Reshaping a minibinder against Jacalin-related lectin 2

A phenylalanine on one strand of Jacalin-related lectin 2, from Arabidopsis thaliana, offers its aromatic ring as a resting place for the third helix of a 67-residue minibinder. Every structure below, like every gain, loss or unchanged result, is estimated by computation rather than measured.

Target sequence: MEGKIKIGPVGTDYSGKKTMVDWDEGSHNGIISQIFLSHGPTGVFSIQFQFMLDDTFFLSSCHGQNTGSMFDVILLNCPHEYITGISGEYLKSDGASGPQIRSLAFATNLNQYGPFGGSSSQSSIWNHEQQFRFKLGKFRQFSGFYGTYNASGLQNIGVYLQPTIVKPTGTRNAEETESNIVLG

Starting binder: MLEDEVIEAMRERGFSDDEIPEALELVRENLGDVDFDADPDAYSPNRLDWFMARVPALEFQFRALRR

The predicted pose of the binder on its target:
């Protein structure tokens, strides 16, 4: 795994780390071809990915609970369509029931998908929800996701970005990075 | 049963009777806690479509394992 940049996570632990399940889909060298979501009014319950590398596909484990009331599949037109942004809402409140990731939306170079989960209706301004947006710069690509879930669903989520063009492999880890190198 | 729906979808995609048990296990491994004994008529059409989308999604993975 070459020099991928971890961004996030957004969301918070429900009651501490002992009841959380960590997952990490950042070791893949492919692009995302599908996203499977289980969700509902209280948030996002599960997420699962299909990756494509060299015309070979594989499906990740399903992260979370498949207990939502709404179910969606995002089918990307790979390799021509790729994720350029991820956004949504999360709760920081301890002890809340349900998933702390309330909604997710995905932008690609071709389309917008979502939001999935709790809607951004008038009620969302009443619930201590916080907005987030992860956006690719012009030199970055989403290459994976990571996060945690528990029995209530998805509790946090983060992304990996691939630094591909500015420096040789491993430069960020081994060299001074105070220069004007921008990672998005 | 959802299992029966999965098996029928596999047949429609050209899985042989010899292939189906192994392919079914791959679906089970990749769906976690979904109850394959559940009544498909209890699922909304949206949930059923979401569930059944795994059959084509895993077909390439299954073929690569058997080459």
């Amino acid at each position: 795994m070459e020099g991928k940049i971890k961004i996030g996570p957004v969301g918070t632990d429900y009651s501490g780390k002992k009841t959380m399940v960590d997952w990490d889909e950042g070791s893949h060298n492919g692009i995302i071809s599908q996203i499977f979501l289980s969700h509902g009014p209280t948030g996002v319950f599960s997420i699962q990915f299909q990756f494509m590398l060299d015309d070979t596909f594989f499906l990740s484990s399903c992260h979370g609970q498949n207990t939502g009331s709404m179910f969606d599949v995002i089918l990307l037109n790979c390799p021509h369509e790729y994720i350029t942004g991820i956004s949504g809402e999360y709760l920081k409140s301890d002890g809340a029931s349900g998933p702390q990731i309330r909604s997710l939306a995905f932008a690609t170079n071709l389309n917008q998908y979502g939001p999935f989960g709790g809607s951004s209706s008038q009620s969302s301004i009443w619930n201590h929800e916080q907005q987030f947006r992860f956006k690719l710069g012009k030199f970055r690509q989403f290459s994976g996701f990571y996060g945690t879930y528990n029995a209530s669903g998805l509790q946090n989520i983060g992304v990996y970005l691939q630094p591909t063009i500015v420096k040789p492999t491993g430069t960020r880890n081994a060299e001074e990075t105070e220069s004007n190198i921008v990672l998005g | 049963m959802l299992e029966d729906e999965v098996i029928e979808a596999m047949r429609e995609r050209g899985f042989s009777d010899d292939e189906i048990p192994e392919a079914l296990e791959l679906v089970r491994e990749n769906l976690g806690d979904v109850d394959f004994d559940a009544d498909p008529d209890a699922y909304s059409p949206n949930r059923l479509d979401w569930f059944m989308a795994r059959v084509p999604a895993l077909e390439f993975q299954f073929r690569a394992l058997r080459r």

Each round alters the working design, meaning the best binder so far. All substitutions are in the binder.

Round 1 tests p.Arg47Gln in helix 3, where arginine lies against target Phe71 and hydrogen-bonds to the backbone of target Asn66. The variant is a better predicted binder and becomes the working design. Glutamine keeps both contacts, suggesting that they need no positive charge, and binder Trp50 gains a hydrogen bond to the backbone of target Asp72.

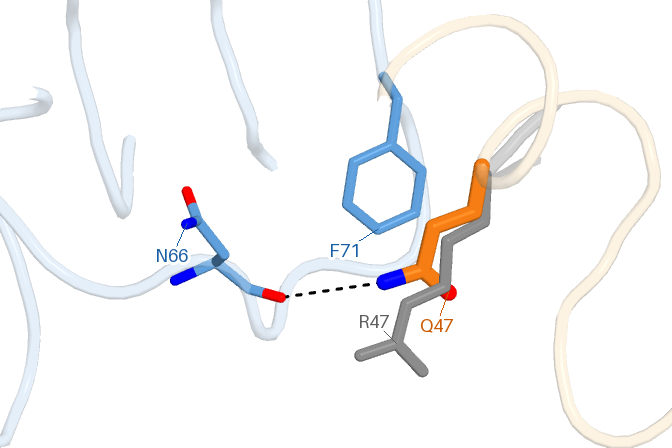
The p.Arg47Gln site, with the old side chain overlaid in gray, the new one in orange, and target Asn66 and Phe71 in blue. Dashes in these pictures mark polar contacts in a single prediction; a bond that most other predictions lack is treated as absent in the text.

Round 2 tries p.Trp50Phe. This helix 3 tryptophan sits among target Phe36, Leu37, Ser38, Asn66, Phe71 and Asp72, bonding to the Leu37 and Asp72 backbones. Predicted affinity is about the same, so tryptophan stays. Phenylalanine loses those bonds but fills much the same patch and reaches target Val73, so aromatic packing may be what matters most.

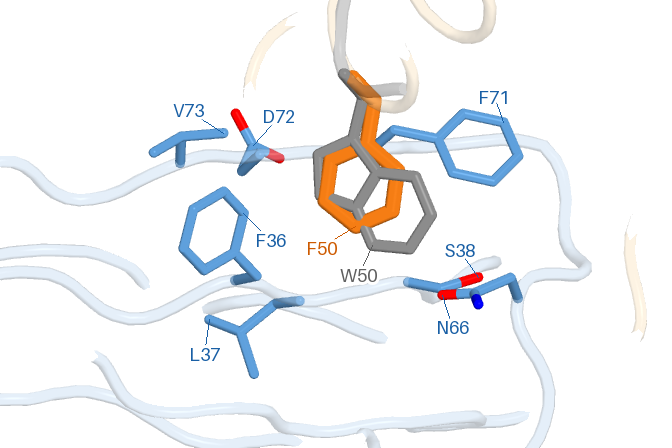
The p.Trp50Phe site among target Phe36, Leu37, Phe71 and Val73.

Round 3 combines p.Gln47Arg, p.Trp50Phe and p.Phe60Glu. Binder Gln47 and Trp50 both touch target Phe71, while Phe60, farther along the helix, meets target Asp55, Thr56 and Phe57. The combination comes out far behind in the prediction and is dropped. It cannot be placed reliably on the target. Since Phe50 alone is tolerated, suspicion falls on the two charged replacements.

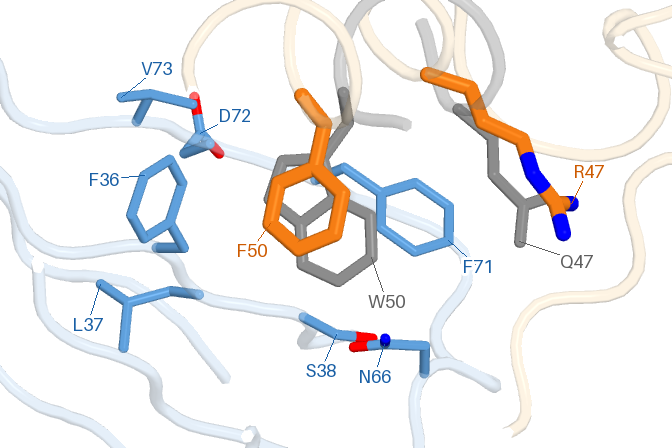
Substitutions p.Trp50Phe and p.Gln47Arg, with target Phe36, Asn66 and Phe71.

Round 4 brings p.Gly32Glu, p.Trp50Phe, p.Phe60Gln and p.Ala64Ser. The binder's Trp50 and Phe60 rest on target Phe71 and Phe57 respectively; its loop residue Gly32 and helix 3 residue Ala64 have no lasting contacts. The prediction is roughly level, and nothing is kept. In a shifted pose, Gln60 bonds to target Gln50 and Ser64 to the backbone of target Phe57, perhaps offsetting hydrogen bonds lost elsewhere.

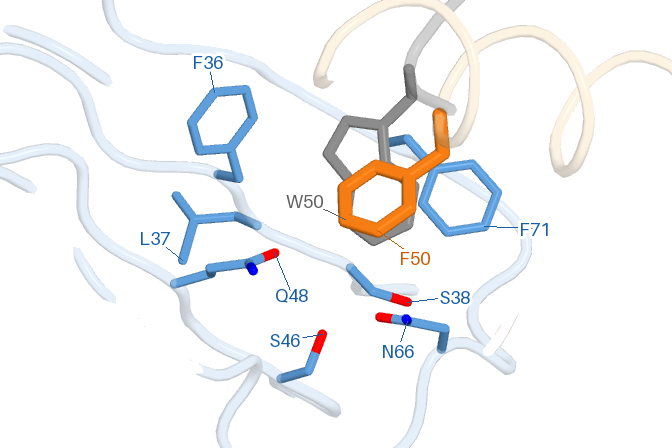
The p.Trp50Phe site with target Phe36, Asn66 and Phe71.

Round 5 tests p.Ala57Thr, at a helix 3 alanine whose backbone bonds to target Gln50. The variant is predicted to bind more weakly and is set aside. Threonine touches more of the target, including Gln50, Phe57, Phe58 and Leu59, but its branched side chain may crowd this spot or suit the helix less well.

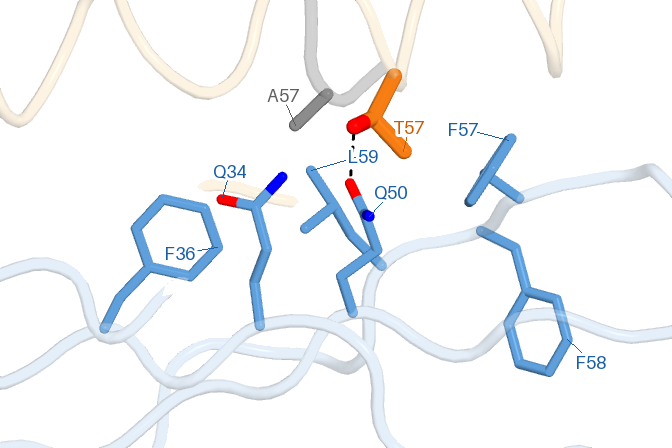
The p.Ala57Thr site beside target Gln50, Phe57, Phe58 and Leu59.

In round 6, p.Trp50Met replaces the ring lying against target Phe36 and Phe71. This is expected to reduce affinity sharply, and tryptophan stays. No dependable pose emerges. Methionine is hydrophobic, but its flexible chain probably cannot stand in for a flat ring.

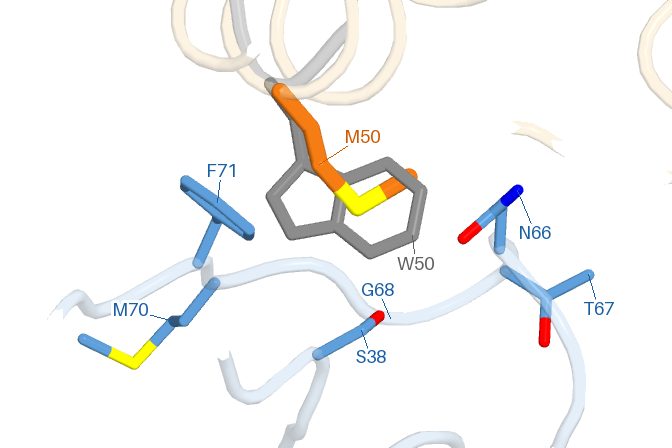
An overlay of p.Trp50Met, with target Ser38, Asn66 and Phe71.

Round 7 groups p.Arg13Glu, p.Leu26Phe, p.Asn46Arg and p.Gln47Arg. The first two sites, in helices 1 and 2, lie outside the interface. Binder Asn46 and Gln47 touch target Phe71 and bond to the target backbone at Phe71 and Asn66 respectively. The result is a poorer predicted binder and is discarded. Arg46 forms a salt bridge with target Asp72, but both backbone bonds vanish, which may outweigh it.

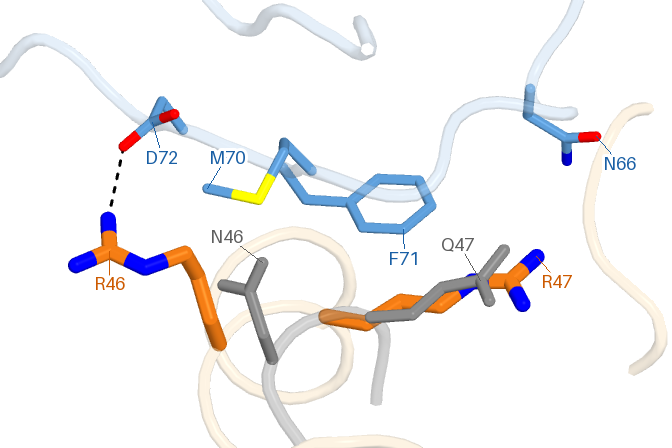
Substitutions p.Asn46Arg and p.Gln47Arg near target Asn66, Phe71 and Asp72.

Round 8 applies p.Asn30His, p.Val34Asp and p.Trp50Thr. The backbone of Asn30, in binder helix 2, bonds to target Gln48, loop residue Val34 grazes target Asn66, and Trp50 covers the aromatic patch. The design falls far behind in the prediction and is dropped. Its pose is uncertain. Losing the ring is a plausible cause, as with methionine, though the other substitutions may contribute.

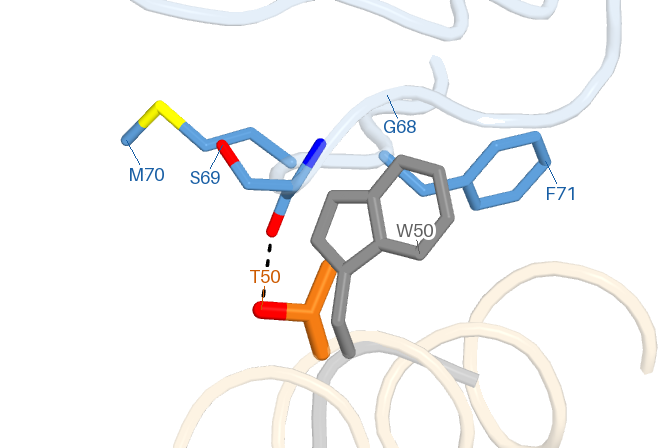
An overlay of p.Trp50Thr, with target Ser69, Met70 and Phe71.

Round 9 makes p.Trp50Phe, p.Phe60Gln and p.Ala64Ser, replacing the rings on target Phe71 and Phe57 and an alanine with no steady partner. This variant is predicted to bind much more tightly and becomes the working design. Phe50 fills the aromatic patch, Gln60 bonds to target Gln50 while still touching Phe57, and Ser64 meets target Thr56. Since Phe50 alone changes little, the gain probably involves Gln60, Ser64 or both. Round 4 differs only by p.Gly32Glu, which therefore seems costly in this setting.

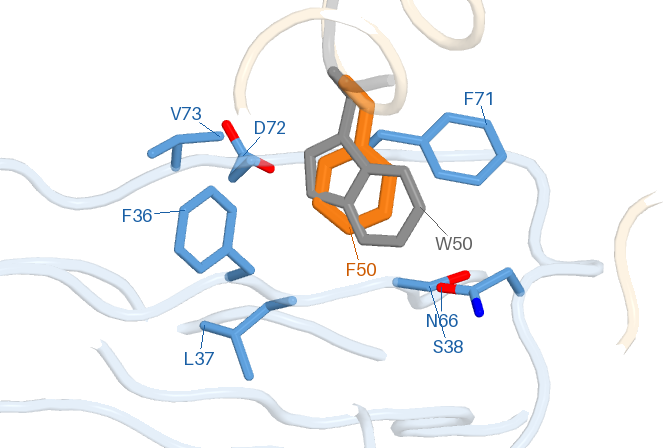
The p.Trp50Phe site with target Phe36, Leu37, Ser38, Phe71 and Val73.

Round 10 uses p.Asn46Gln to lengthen a side chain that bonds to the backbone of target Phe71. Predicted binding hardly moves, so asparagine remains. Glutamine only brushes that residue; a new bond from binder Gln60 to target Gln34 may compensate.

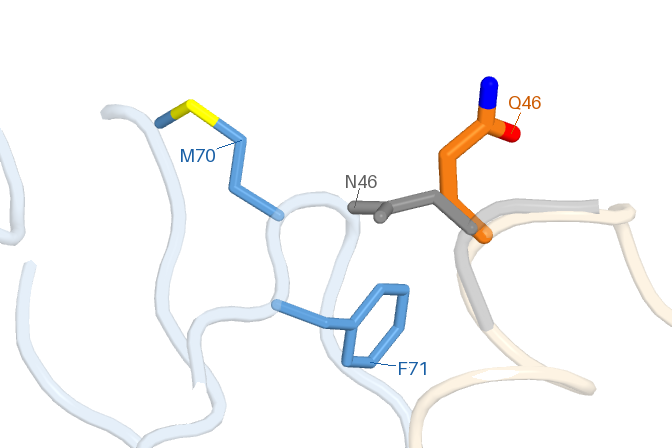
The p.Asn46Gln site beside target Met70 and Phe71.

Round 11 introduces p.Phe51Ile, p.Glu59Met, p.Gln60Glu and p.Gln61Glu along helix 3. Phe51 grazes target Asn66, and Glu59 has no steady partner. Gln60 bonds to target Gln50, while Gln61 lies on target Phe57 and Phe58 and bonds to the Leu59 backbone. This much poorer predicted binder is rejected. Both glutamates keep the glutamines' contacts, although binder Asp33 loses its bonds to target Asn66. Burying charge beside hydrophobic residues may be expensive, but no substitution is tested alone.

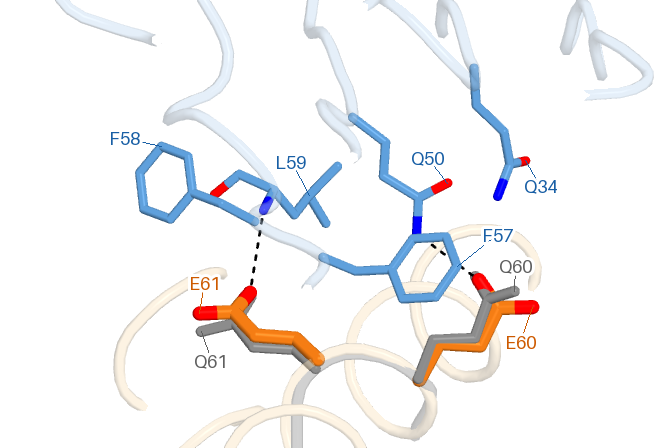
Substitutions p.Gln61Glu and p.Gln60Glu with target Gln50, Phe57, Phe58 and Leu59.

Round 12 combines p.Glu3Ala in helix 1, p.Gly32Glu in the loop, and p.Pro56Gly and p.Phe62Trp in helix 3. None of the old residues steadily touches the target. The set comes out ahead in the prediction and is carried forward. The new residues also stay clear, while binder Asn46 and Ala53 gain packing against target Phe71 and Val73 respectively. Removing proline might relax the helix, but the contacts cannot assign credit or explain why Glu32 is now tolerated.

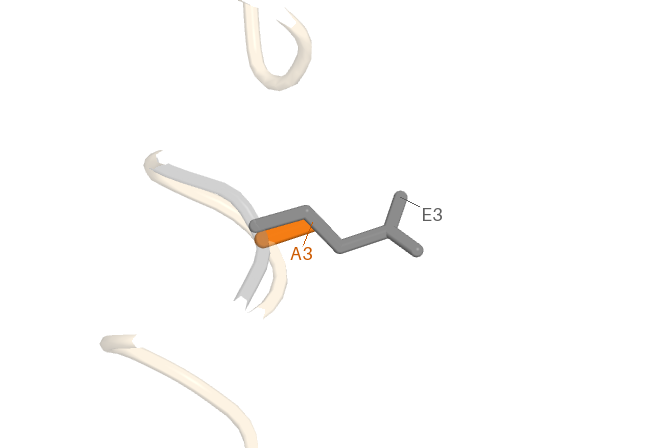
An overlay of p.Glu3Ala, with no target residue near enough to draw.

Round 13 tries p.Asn46Glu, p.Phe50Trp and p.Ser64Ala. Binder Asn46 and Ser64 bond to the target backbone at Phe71 and Phe57, and Phe50 occupies the aromatic patch. Together the changes are expected to reduce affinity, and none is kept. Tryptophan recovers its backbone bonds, but Glu46 and Ala64 scarcely reach the target, which may loosen both ends of the interface.

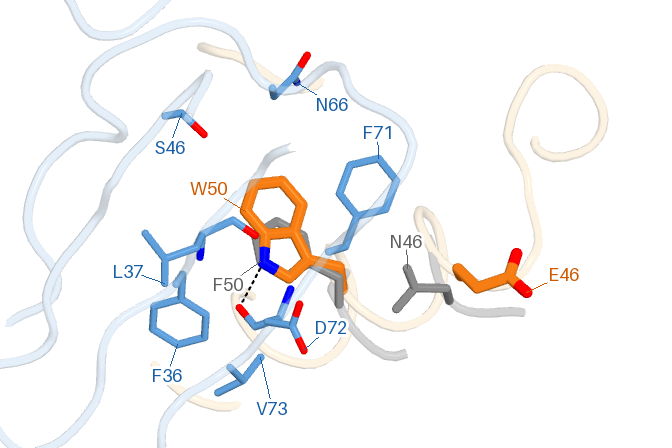
Substitutions p.Phe50Trp and p.Asn46Glu near target Phe36, Leu37, Phe71 and Asp72.

Round 14 tests p.Glu5Leu in helix 1, p.Ser16Thr in a loop and p.Leu65Gln in helix 3. Only Leu65 reaches the target, lightly, at Thr56. Predicted affinity is essentially unchanged, and the working design stands. Gln65 skims target Thr56 and Phe57, as might be expected of a tolerant edge position.

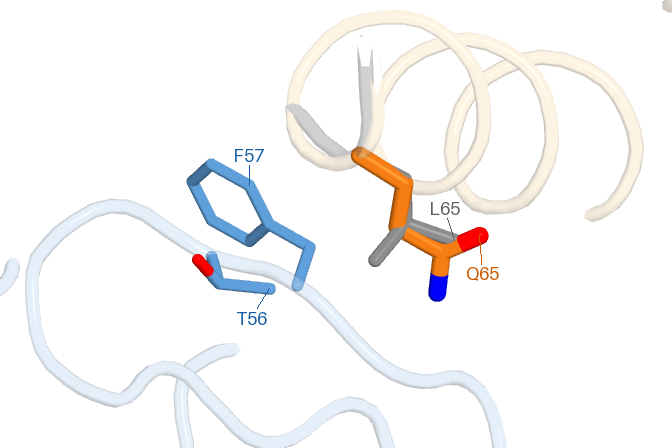
The p.Leu65Gln site beside target Thr56 and Phe57.

Round 15 makes p.Phe50Trp, p.Arg54Thr and p.Gln61Val. Binder Phe50 and Arg54 both lean on target Phe36, and Gln61 bonds to the backbone of target Leu59. The variant is predicted to bind far more weakly and is discarded. Trp50 sits differently, bonding to target Gln48, Thr54 makes only glancing contact, and Val61 keeps its packing but loses the hydrogen bond. Lost contacts and two branched residues that disfavor helices could both contribute.

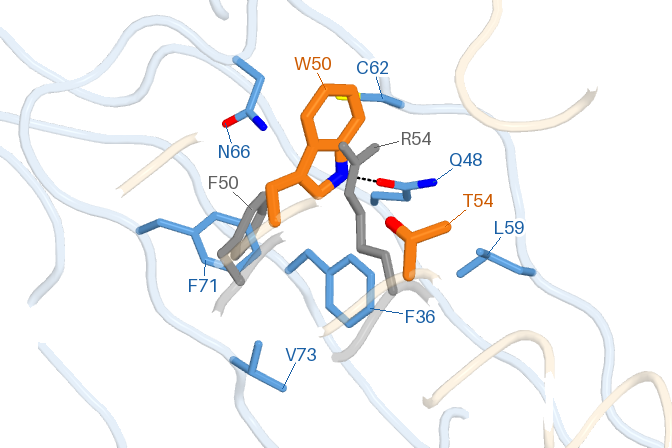
Substitutions p.Phe50Trp and p.Arg54Thr with target Phe36, Gln48, Leu59 and Phe71.

The best design overall comes from round 12, a far better predicted binder than the start, with a confidently modelled interface. It carries p.Glu3Ala, p.Gly32Glu, p.Arg47Gln, p.Trp50Phe, p.Pro56Gly, p.Phe60Gln, p.Phe62Trp and p.Ala64Ser.

Final binder: MLADEVIEAMRERGFSDDEIPEALELVRENLEDVDFDADPDAYSPNQLDFFMARVGALEQQWRSLRR

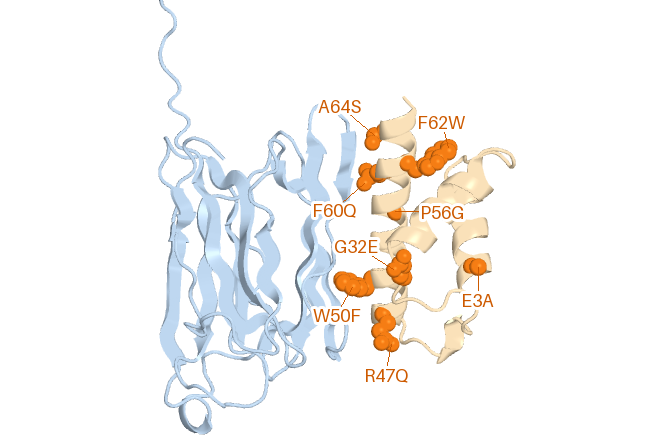
The final complex, with the target pale blue, the binder pale orange and substituted side chains as orange spheres.

For this target, the predictions favor a helix with an aromatic anchor and neutral polar neighbors. Binder position 50 wants a ring against target Phe36 and Phe71, with phenylalanine or tryptophan serving, flanked by Gln47 and a neutral amide at 46. In the middle of the helix, they favor a small Ala57, and the best design keeps Arg54 on target Phe36 and Leu58 on target Leu59. Farther along, binder Gln60, Gln61 and Ser64 offer hydrogen bonds to target Gln50 and the target backbone at Leu59 and Phe57. The predictions argue against a nonaromatic residue at binder position 50, arginine at 47 and threonine at 57. Less certainly, because these appear only in combinations, they also disfavor charge at 46, 60 or 61 and short branched side chains at 54 and 61.